The starting design was an antibody Fv directed at a DUF6275 family protein from Gemmiger.

Target sequence, possibly one domain of the protein: MNEKDFTDRVRQMVSDYTNEHLDPTDGKRIRPEDVFIVWQCKTLQNSKAMASTVLPDGMYYEVTYDGDKHRFYLDAYKKFENRCIPA

Starting design: VH: EVQLLESGGGLVQPGGSLRLSCAASGFPVSINNMNWVRQAPGKGLEWVSSINVLFNANYYADSLKGRFTISRDNSKNTLYLQMNSLRAEDTAVYYCARSAGVSIDIWGQGTLVTVSS VL: QSVLTQPPSASGTPGQRVTISCTGTSSDLGDDFLVSWYQQLPGTAPKLLIYGNRFRASGVPNRFSGSKSGTSASLAISGLRSEDFADYYCGTLDLSVMSWVFGGGTRLEIK

A model of the two together, with the target as the first chain:
């Protein structure tokens, strides 16, 4: 899967997921162009990206394409804790 | 109710130092992106520095590198800006701010720093 | 190193619609850049109005709207009111260097 096809699917999947989990009384809907890619990589037939949206909800999404099995995984994250640990 | 309250501003001579504080309430600074933005009298907004919690990194405007240090104390829920080697052009109101996604959604009321002989 | 250009001033009469522009090059405000707008009432801190080019922040009246086309973004204010007298700033996060960039600001006067 080329880079553009992968990022298009990431934006669509993340926007769909976000819209499914918005409060229906809020009236907000996002589009794929409201998703931004934080980073991405490709190794062999697999691809991965981390994305977020324009919403101030603190959410991050990890989307993986498994090229061997022709399927996607979406992981939804919200940061729970950040610690600074001296070396 | 989320709030940011800056303190530590004042009058300082050129070459001096000052540490600004920002007390946050209603959310933990430890897991949120935090910023300092300044505004010289009669001028526009200028970004100064950020702590980014996704990258666990601190960022600075190019013109300010080496003189200013952003930090935080998570146990006090407080953001800091250490300002050294102050110059007249550093005179501004300094705003503490939280960013989320691609916008700065929470602003403090600001603290005035005046650098003058 | 991004630069966002705004007109230094704008004006309108009560009830009118005005727009405030924010422009950059493709490296400053291209398709991957998302614009936010901030209102600064006289003597107060900035307040977020618009994020993600077009979404209103909580509590912002629907007479405020945002849009972006190409390298140009616009804040539109319909039904102008005297309390809309303020400075308005566009801003964006440049993800390539993790820096915030603001436009120079536009002073909106209500005549």
């Amino acid at each position: 899967m080329n880079e553009k096809d992968f990022t298009d699917r990431v934006r669509q999947m993340v926007s769909d997921y976000t819209n499914e989990h918005l409060d229906p009384t809020d009236g907000k809907r996002i589009r794929p162009e409201d998703v931004f890619i934080v980073w991405q990589c490709k190794t062999l037939q697999n691809s991965k990206a981390m994305a977020s949206t324009v919403l101030p909800d603190g959410m991050y999404y990890e989307v993986t394409y498994d090229g061997d099995k022709h399927r996607f995984y979406l992981d939804a994250y919200k940061k729970f804790e950040n610690r600074c640990i001296p070396a | 109710e989320v709030q940011l309250l800056e303190s530590g501003g004042g009058l300082v001579q050129p070459g001096g130092s000052l540490r600004l504080s920002c007390a946050a309430s209603g959310f933990p600074v430890s897991i949120n992106n935090m910023n300092w933005v300044r505004q010289a009298p009669g001028k526009g907004l200028e970004w100064v520095s950020s702590i980014n919690v996704l990258f666990n990194a601190n960022y600075y405007a190019d013109s300010l590198k080496g003189r200013f240090t952003i930090s935080r104390d998570n146990s006090k829920n407080t953001l800091y800006l250490q300002m050294n080697s102050l110059r007249a052009e550093d005179t501004a109101v300094y705003y503490c701010a939280r960013s989320a996604g691609v916008s700065i959604d929470i602003w403090g009321q600001g603290t005035l720093v005046t650098v003058s002989s | 190193q991004s630069v966002l250009t705004q007109p230094p001033s704008a004006s309108g009469t009560p009830g009118q619609r005005v727009t405030i522009s924010c422009t950059g090059t493709s490296s400053d405000l291209g398709d991957d850049f998302l614009v936010s707008w901030y209102q600064q009432l006289p003597g107060t801190a900035p307040k977020l109005l618009i994020y993600g080019n077009r979404f209103r922040a909580s509590g912002v009246p629907n007479r405020f709207s945002g849009s972006k086309s190409g390298t140009s973004a616009s804040l539109a204010i319909s039904g102008l009111r005297s309390e809309d007298f303020a400075d308005y700033y566009c801003g964006t996060l440049d993800l390539s260097v993790m820096s915030w960039v603001f436009g120079g600001g536009t002073r909106l006067e209500i005549k």

Residues are numbered sequentially along each chain. Every structure and every effect on binding here was a computed prediction, and nothing was measured.

VH I31 and V53 lay against target K79, while VH N56 and R72 hydrogen-bonded to target N82. VH L54 and F55 covered target V38. VH V102 and VL L34 met over target F36 and V54, with VL L95 also touching F36. VL Y51 and F55 reached the target loops at K28–I30 and V54–P56, and VL R54 paired with target D34. Each trial mutated the best design so far, called the parent.

## Trial 1: VH I31W/N33Y, VL L95W

With VH I31W/N33Y and VL L95W, the Fv was predicted to bind more loosely. In the parent, VH I31 rested on target K79 and E81, VH N33 grazed target Y60, and VL L95 touched target F36. The variant could not be placed with confidence. The bulky aromatics may have crowded the interface, but none was tested alone. The parent was kept.

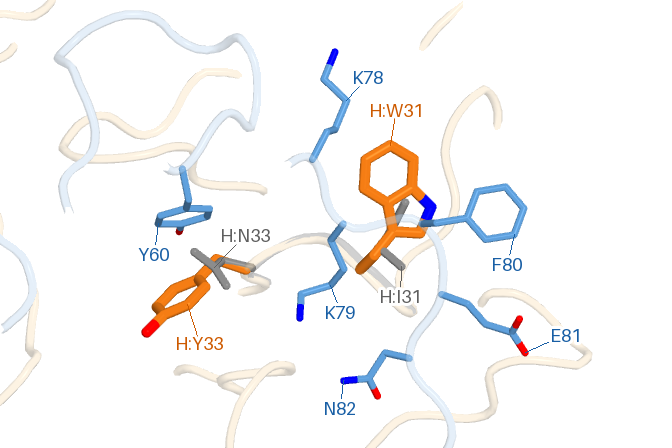
VH I31W/N33Y laid onto the parent's pose near target Y60 and K78–N82, with old side chains gray, new ones orange and target residues blue. The close-ups each come from a single predicted structure, whose polar contacts are dashed; some don't hold up in repeat predictions, and the text doesn't count them.

## Trial 2: VH F55M, VL R54W/F55Y

VH F55M with VL R54W/F55Y was computed to be unfavorable for binding. VH F55 had covered target V38, VL F55 had lain on target R29, I30 and V54, and VL R54 had formed a salt bridge with target D34. Tryptophan cannot supply that charge, though without a reliable pose the cause stayed open. None of the mutations was retained.

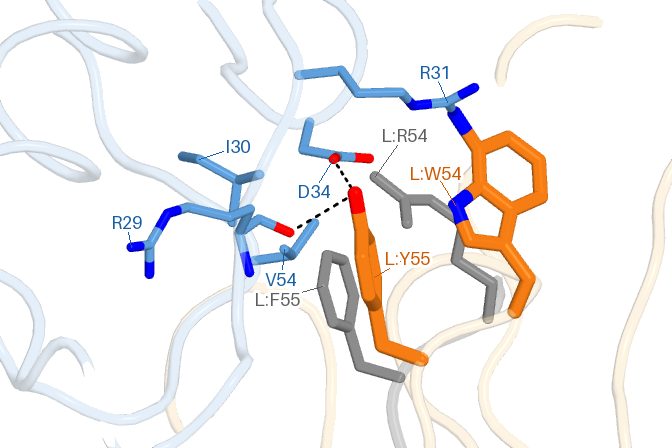
VL R54W/F55Y beside target R29, I30, R31, D34 and V54.

## Trial 3: VH G101S

In predicted binding, VH G101S was a step backward, and the parent stood. This CDR-H3 glycine had only brushed target T53 and L55. Serine adds a small hydroxyl-bearing side chain and restricts the backbone, but the variant's position was uncertain, so no contact explained the loss.

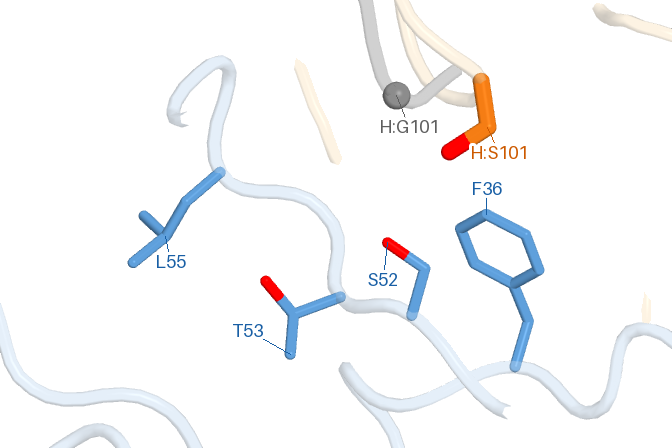
VH G101S laid onto the parent's pose near target F36, S52, T53 and L55.

## Trial 4: VH V29I

In the VH V29I variant, the modelled interaction was weakened. VH V29, in CDR-H1, had made no lasting contact with the target, yet one extra carbon left the complex poorly defined. The contacts offered no reason for this, and the parent was unchanged.

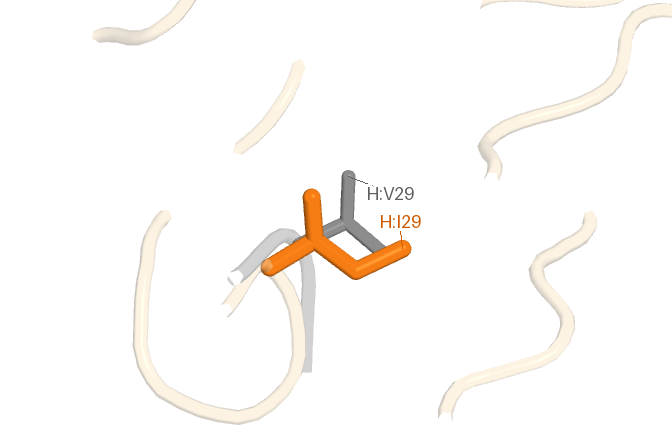
VH V29I, with no target residue near enough to be drawn.

## Trial 5: VH L54F

Put simply, VH L54F was expected to make the Fv stick less tightly. The CDR-H2 leucine had nestled against target V38 and Y60. Phenylalanine is also hydrophobic, but larger and flatter, and it gave no dependable pose. Shape may therefore have mattered on this patch. Leucine stayed.

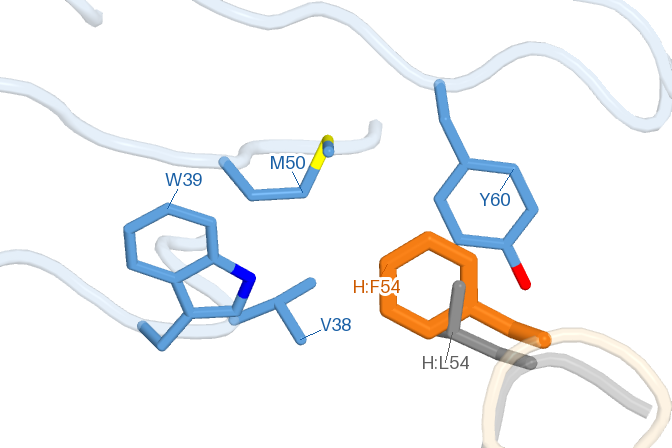
VH L54F beside target V38, W39, M50 and Y60.

## Trial 6: VH F55V

Carrying VH F55V, the Fv was predicted to hold the target more loosely. The parent's ring had leaned on target V38, in a strand. A short, branched valine may have lacked the reach to cover it, although the new contacts could not be established. The mutation was dropped.

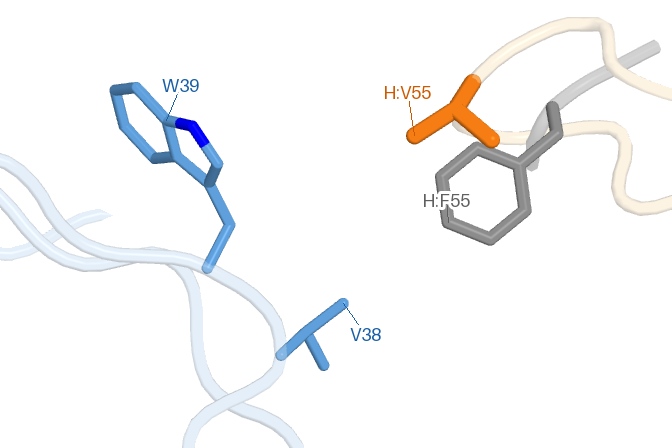
VH F55V beside target V38 and W39.

## Trial 7: VH I31Q

VH I31Q was unfavorable for predicted binding and was set aside. Isoleucine had lain against target K79 and E81, whose charged tips sit on nonpolar stems. Glutamine could in principle hydrogen-bond to those tips, but no clear binding mode emerged. A compact hydrophobe may have suited the stems better.

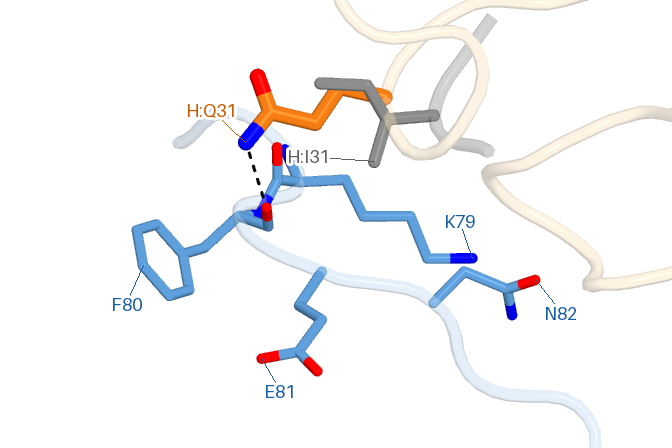
VH I31Q beside target K79, F80, E81 and N82.

## Trial 8: VH F55L/G101L, VL Y51H

In computed binding, VH F55L/G101L with VL Y51H fell behind the parent. The mutations removed the ring on target V38, added bulk near target T53 and L55, and replaced a framework tyrosine that had hydrogen-bonded to target K28 while covering target V54, L55 and P56. Histidine may have been too short for both jobs, but the pose was uncertain and the effects inseparable. All were discarded.

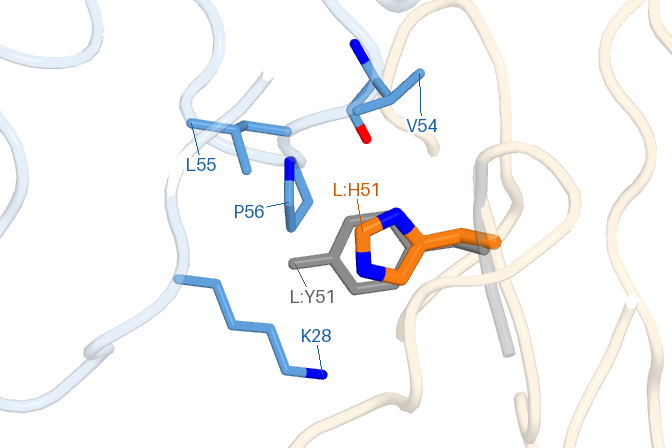
VL Y51H beside target K28, V54, L55 and P56.

## Trial 9: VH V102Y, VL R54E/F55K

In the variant with VH V102Y and VL R54E/F55K, the predicted interaction was weakened. VH V102 had fitted against target F36 and V54, where tyrosine would need more room. VL R54 had sat between target R31 and D34, so glutamate might have exchanged one repulsion for another. Lysine removed the VL ring from target I30 and V54. No trustworthy pose distinguished these possibilities, and the parent remained.

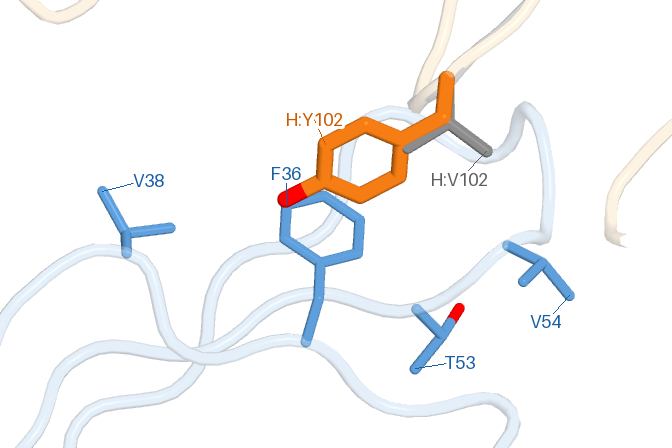
VH V102Y laid onto the parent's pose near target F36, V38, T53 and V54.

## Trial 10: VL R54W

VL R54W alone made the Fv stick less tightly in the prediction. It removed a positive charge close to target R31, but also the partner of target D34, and the variant had no well-defined placement. The salt bridge may have been worth more than the repulsion cost, or the indole may have fitted poorly. Arginine was kept.

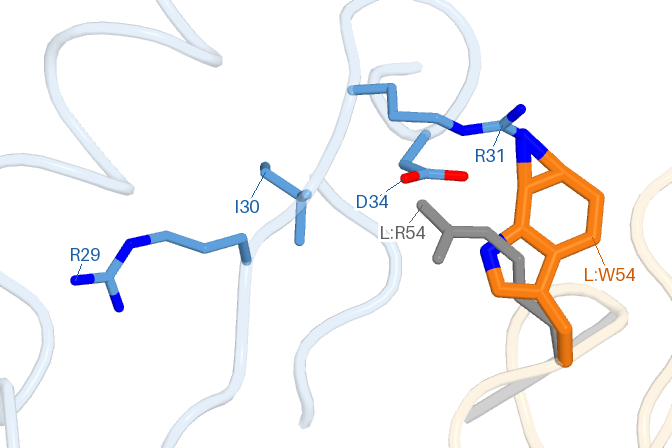
VL R54W beside target R29, I30, R31 and D34.

## Trial 11: VH V53W/L54M/N56L

With VH V53W/L54M/N56L, the Fv was expected to bind more loosely. In CDR-H2, V53 had touched target K79 and made a backbone hydrogen bond to it, L54 had covered target V38 and Y60, and N56 had hydrogen-bonded to target N82. Leucine lacks asparagine's polar amide, one plausible cost, but the rebuilt loop could not be reliably located on the target. It was not carried forward.

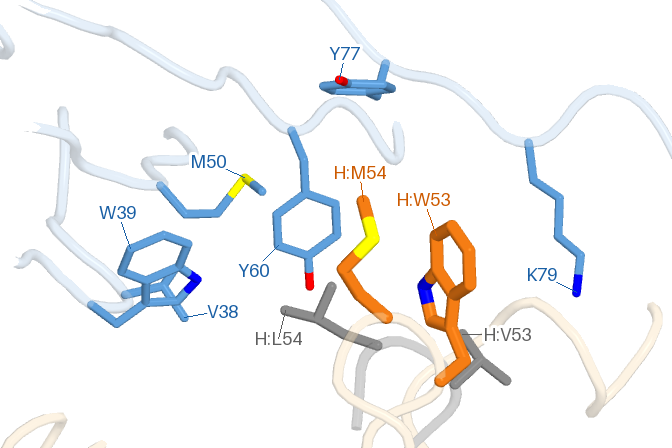
VH V53W/L54M beside target V38, W39, M50, Y60, Y77 and K79.

## Trial 12: VH L54V/V102M, VL Y51I

VH L54V/V102M with VL Y51I was modelled as unfavorable for binding. The set shortened the side chain on target V38 and Y60, lengthened the one on target F36 and V54, and removed the tyrosine bonded to target K28. All the replacements were hydrophobic, yet no convincing pose resulted, and none could be blamed individually. The starting design remained the parent.

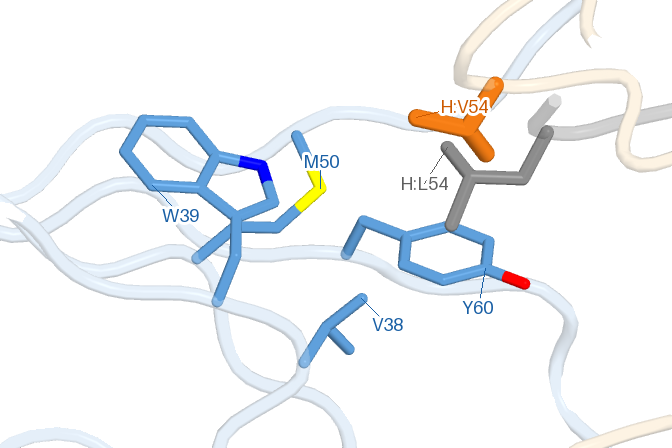
VH L54V beside target V38, W39, M50 and Y60.

## Trial 13: VL L34F

In predicted binding, VL L34F was a large improvement over the parent. The CDR-L1 leucine had rested on target F36 and V54. Phenylalanine kept those contacts and extended to target E33 and D34 in the neighboring helical segment.

The broader ring probably filled space that leucine had left open at the edge of the hydrophobic patch, while giving target F36 an aromatic partner. No hydrogen-bonding or charged side chain had to be given up for it. As the only mutation, it could be credited with the gain, and the variant became the parent.

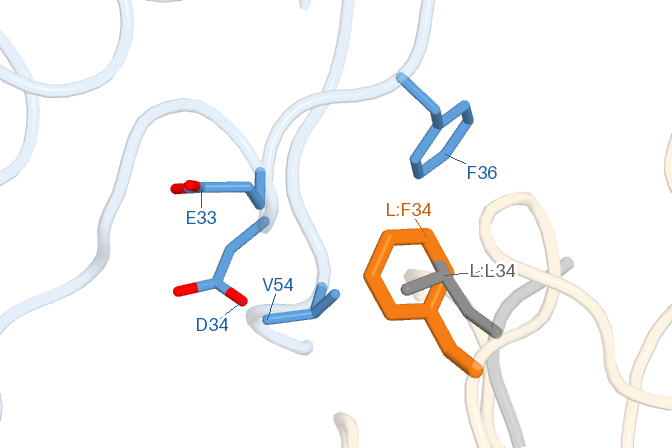
VL L34F beside target E33, D34, F36 and V54.

## Trial 14: VH V29I/G101S, VL S99K

In the variant with VH V29I/G101S and VL S99K, the computed interaction was strengthened. Where VH G101 had skimmed target T53–P56, serine hydrogen-bonded to the backbone of target T53. VH position 29 and VL position 99 had no steady target contact before or after. Elsewhere, the unmutated VL D32 gained a salt bridge with target R11.

The new polar contacts plausibly helped, but no single mutation could take the credit. Both VH mutations had been setbacks alone on the starting design, so their effects may have depended on VL F34, VL K99 or each other. All three passed into the new parent.

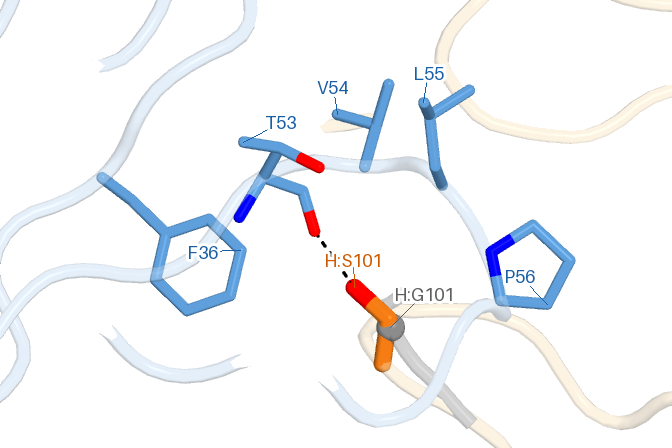
VH G101S beside target F36 and T53–P56.

## Trial 15: VH V102M

VH V102M was predicted to make the Fv stick less tightly. Methionine still lay on target F36 and V54, as valine had, but the salt bridge between VL D32 and target R11 disappeared. Because VL F34 shared this patch, the longer, more flexible side chain may have nudged CDR-L1 out of position. Valine was retained.

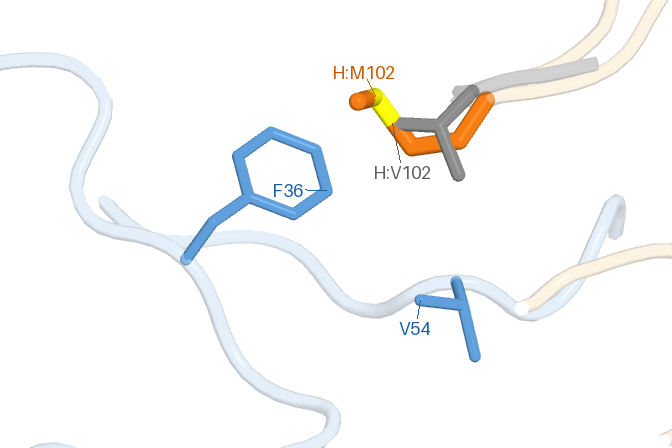
VH V102M beside target F36 and V54.

## Trial 16: VH N56L, VL D32L/F55N

With VH N56L and VL D32L/F55N, the Fv was computed to bind far more loosely. Leucines replaced the hydrogen-bond partner of target N82 and the salt-bridge partner of target R11. A small, polar asparagine replaced the VL ring that had spanned target K28, R29, I30 and V54. Each mutation removed chemistry that seemed to suit its site, but the variant had no credible pose and the loss could not be apportioned. The parent was kept.

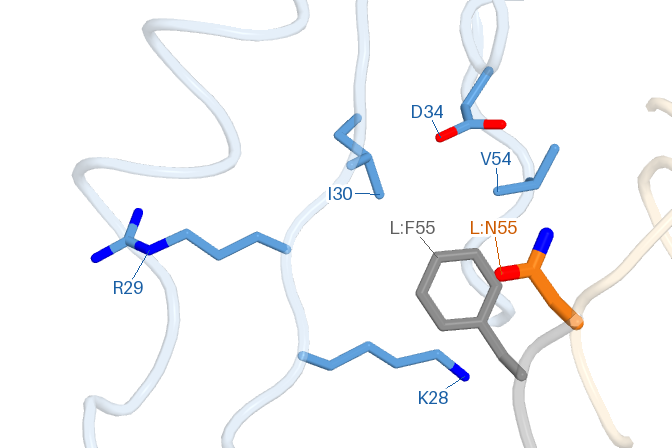
VL F55N beside target K28, R29, I30, D34 and V54.

## Trial 17: VH S101R

VH S101R was strongly unfavorable for predicted binding. Serine's bond to the target T53 backbone was lost. Arginine instead lay against target F36, G58 and Y60, hydrogen-bonding to target S52 and Y60 and to the backbone of target G58 and M59. Meanwhile, VL R54 pressed against the like-charged target R31, and VL D32 lost its salt bridge with target R11.

Accommodating a long, charged side chain probably shifted the Fv and cost more than the added contacts returned. Serine stayed.

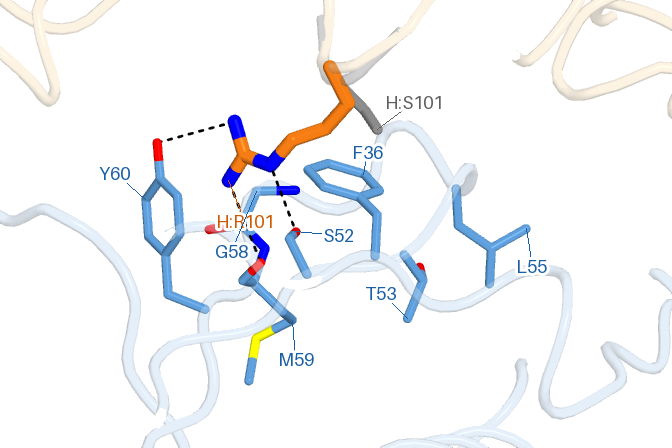
VH S101R beside target F36, S52, T53, L55 and G58–Y60.

## The resulting design

The best design came from trial 14. It carried VH V29I/G101S and VL L34F/S99K, had a confidently modelled interface, and was predicted to bind far better than the start.

Final sequence: VH: EVQLLESGGGLVQPGGSLRLSCAASGFPISINNMNWVRQAPGKGLEWVSSINVLFNANYYADSLKGRFTISRDNSKNTLYLQMNSLRAEDTAVYYCARSASVSIDIWGQGTLVTVSS VL: QSVLTQPPSASGTPGQRVTISCTGTSSDLGDDFFVSWYQQLPGTAPKLLIYGNRFRASGVPNRFSGSKSGTSASLAISGLRSEDFADYYCGTLDLSVMKWVFGGGTRLEIK

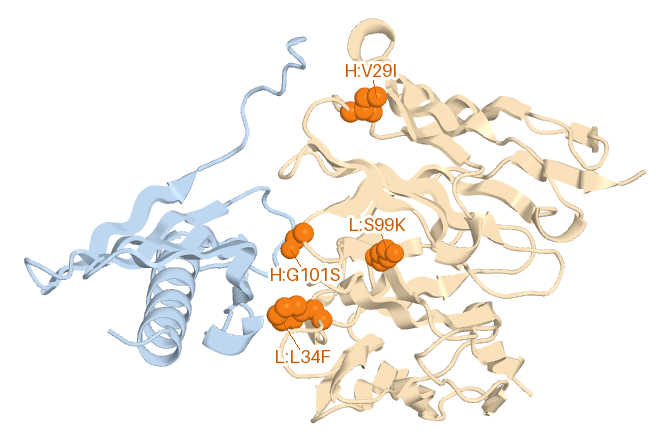
The whole final complex, with the target pale blue, the binder pale orange and side chains that differ from the start as orange spheres.

## What the predictions favored

The predictions favored close hydrophobic cover of target F36 and V54, with phenylalanine at VL 34, the clearest single gain, and a compact valine at VH 102. They preferred leucine at VH 54 and phenylalanine at VH 55 over target V38, and isoleucine at VH 31 against target K79 and E81. The aromatics VL Y51 and F55 covered the target loops, though they were only ever mutated in combinations.

The favored polar contacts were VL R54 with target D34, VL D32 with target R11, VH V53 with target K79 through a backbone bond, and VH N56 and R72 with target N82. VH 101 suited a small residue, with serine favored only alongside the other retained mutations.

The predictions argued against long side chains at VH 101 and 102, against replacing polar partners with hydrophobes, and against local contacts gained at the expense of a salt bridge elsewhere. Added aromatic bulk helped only at VL 34, where it kept the existing contacts and reached the adjoining surface.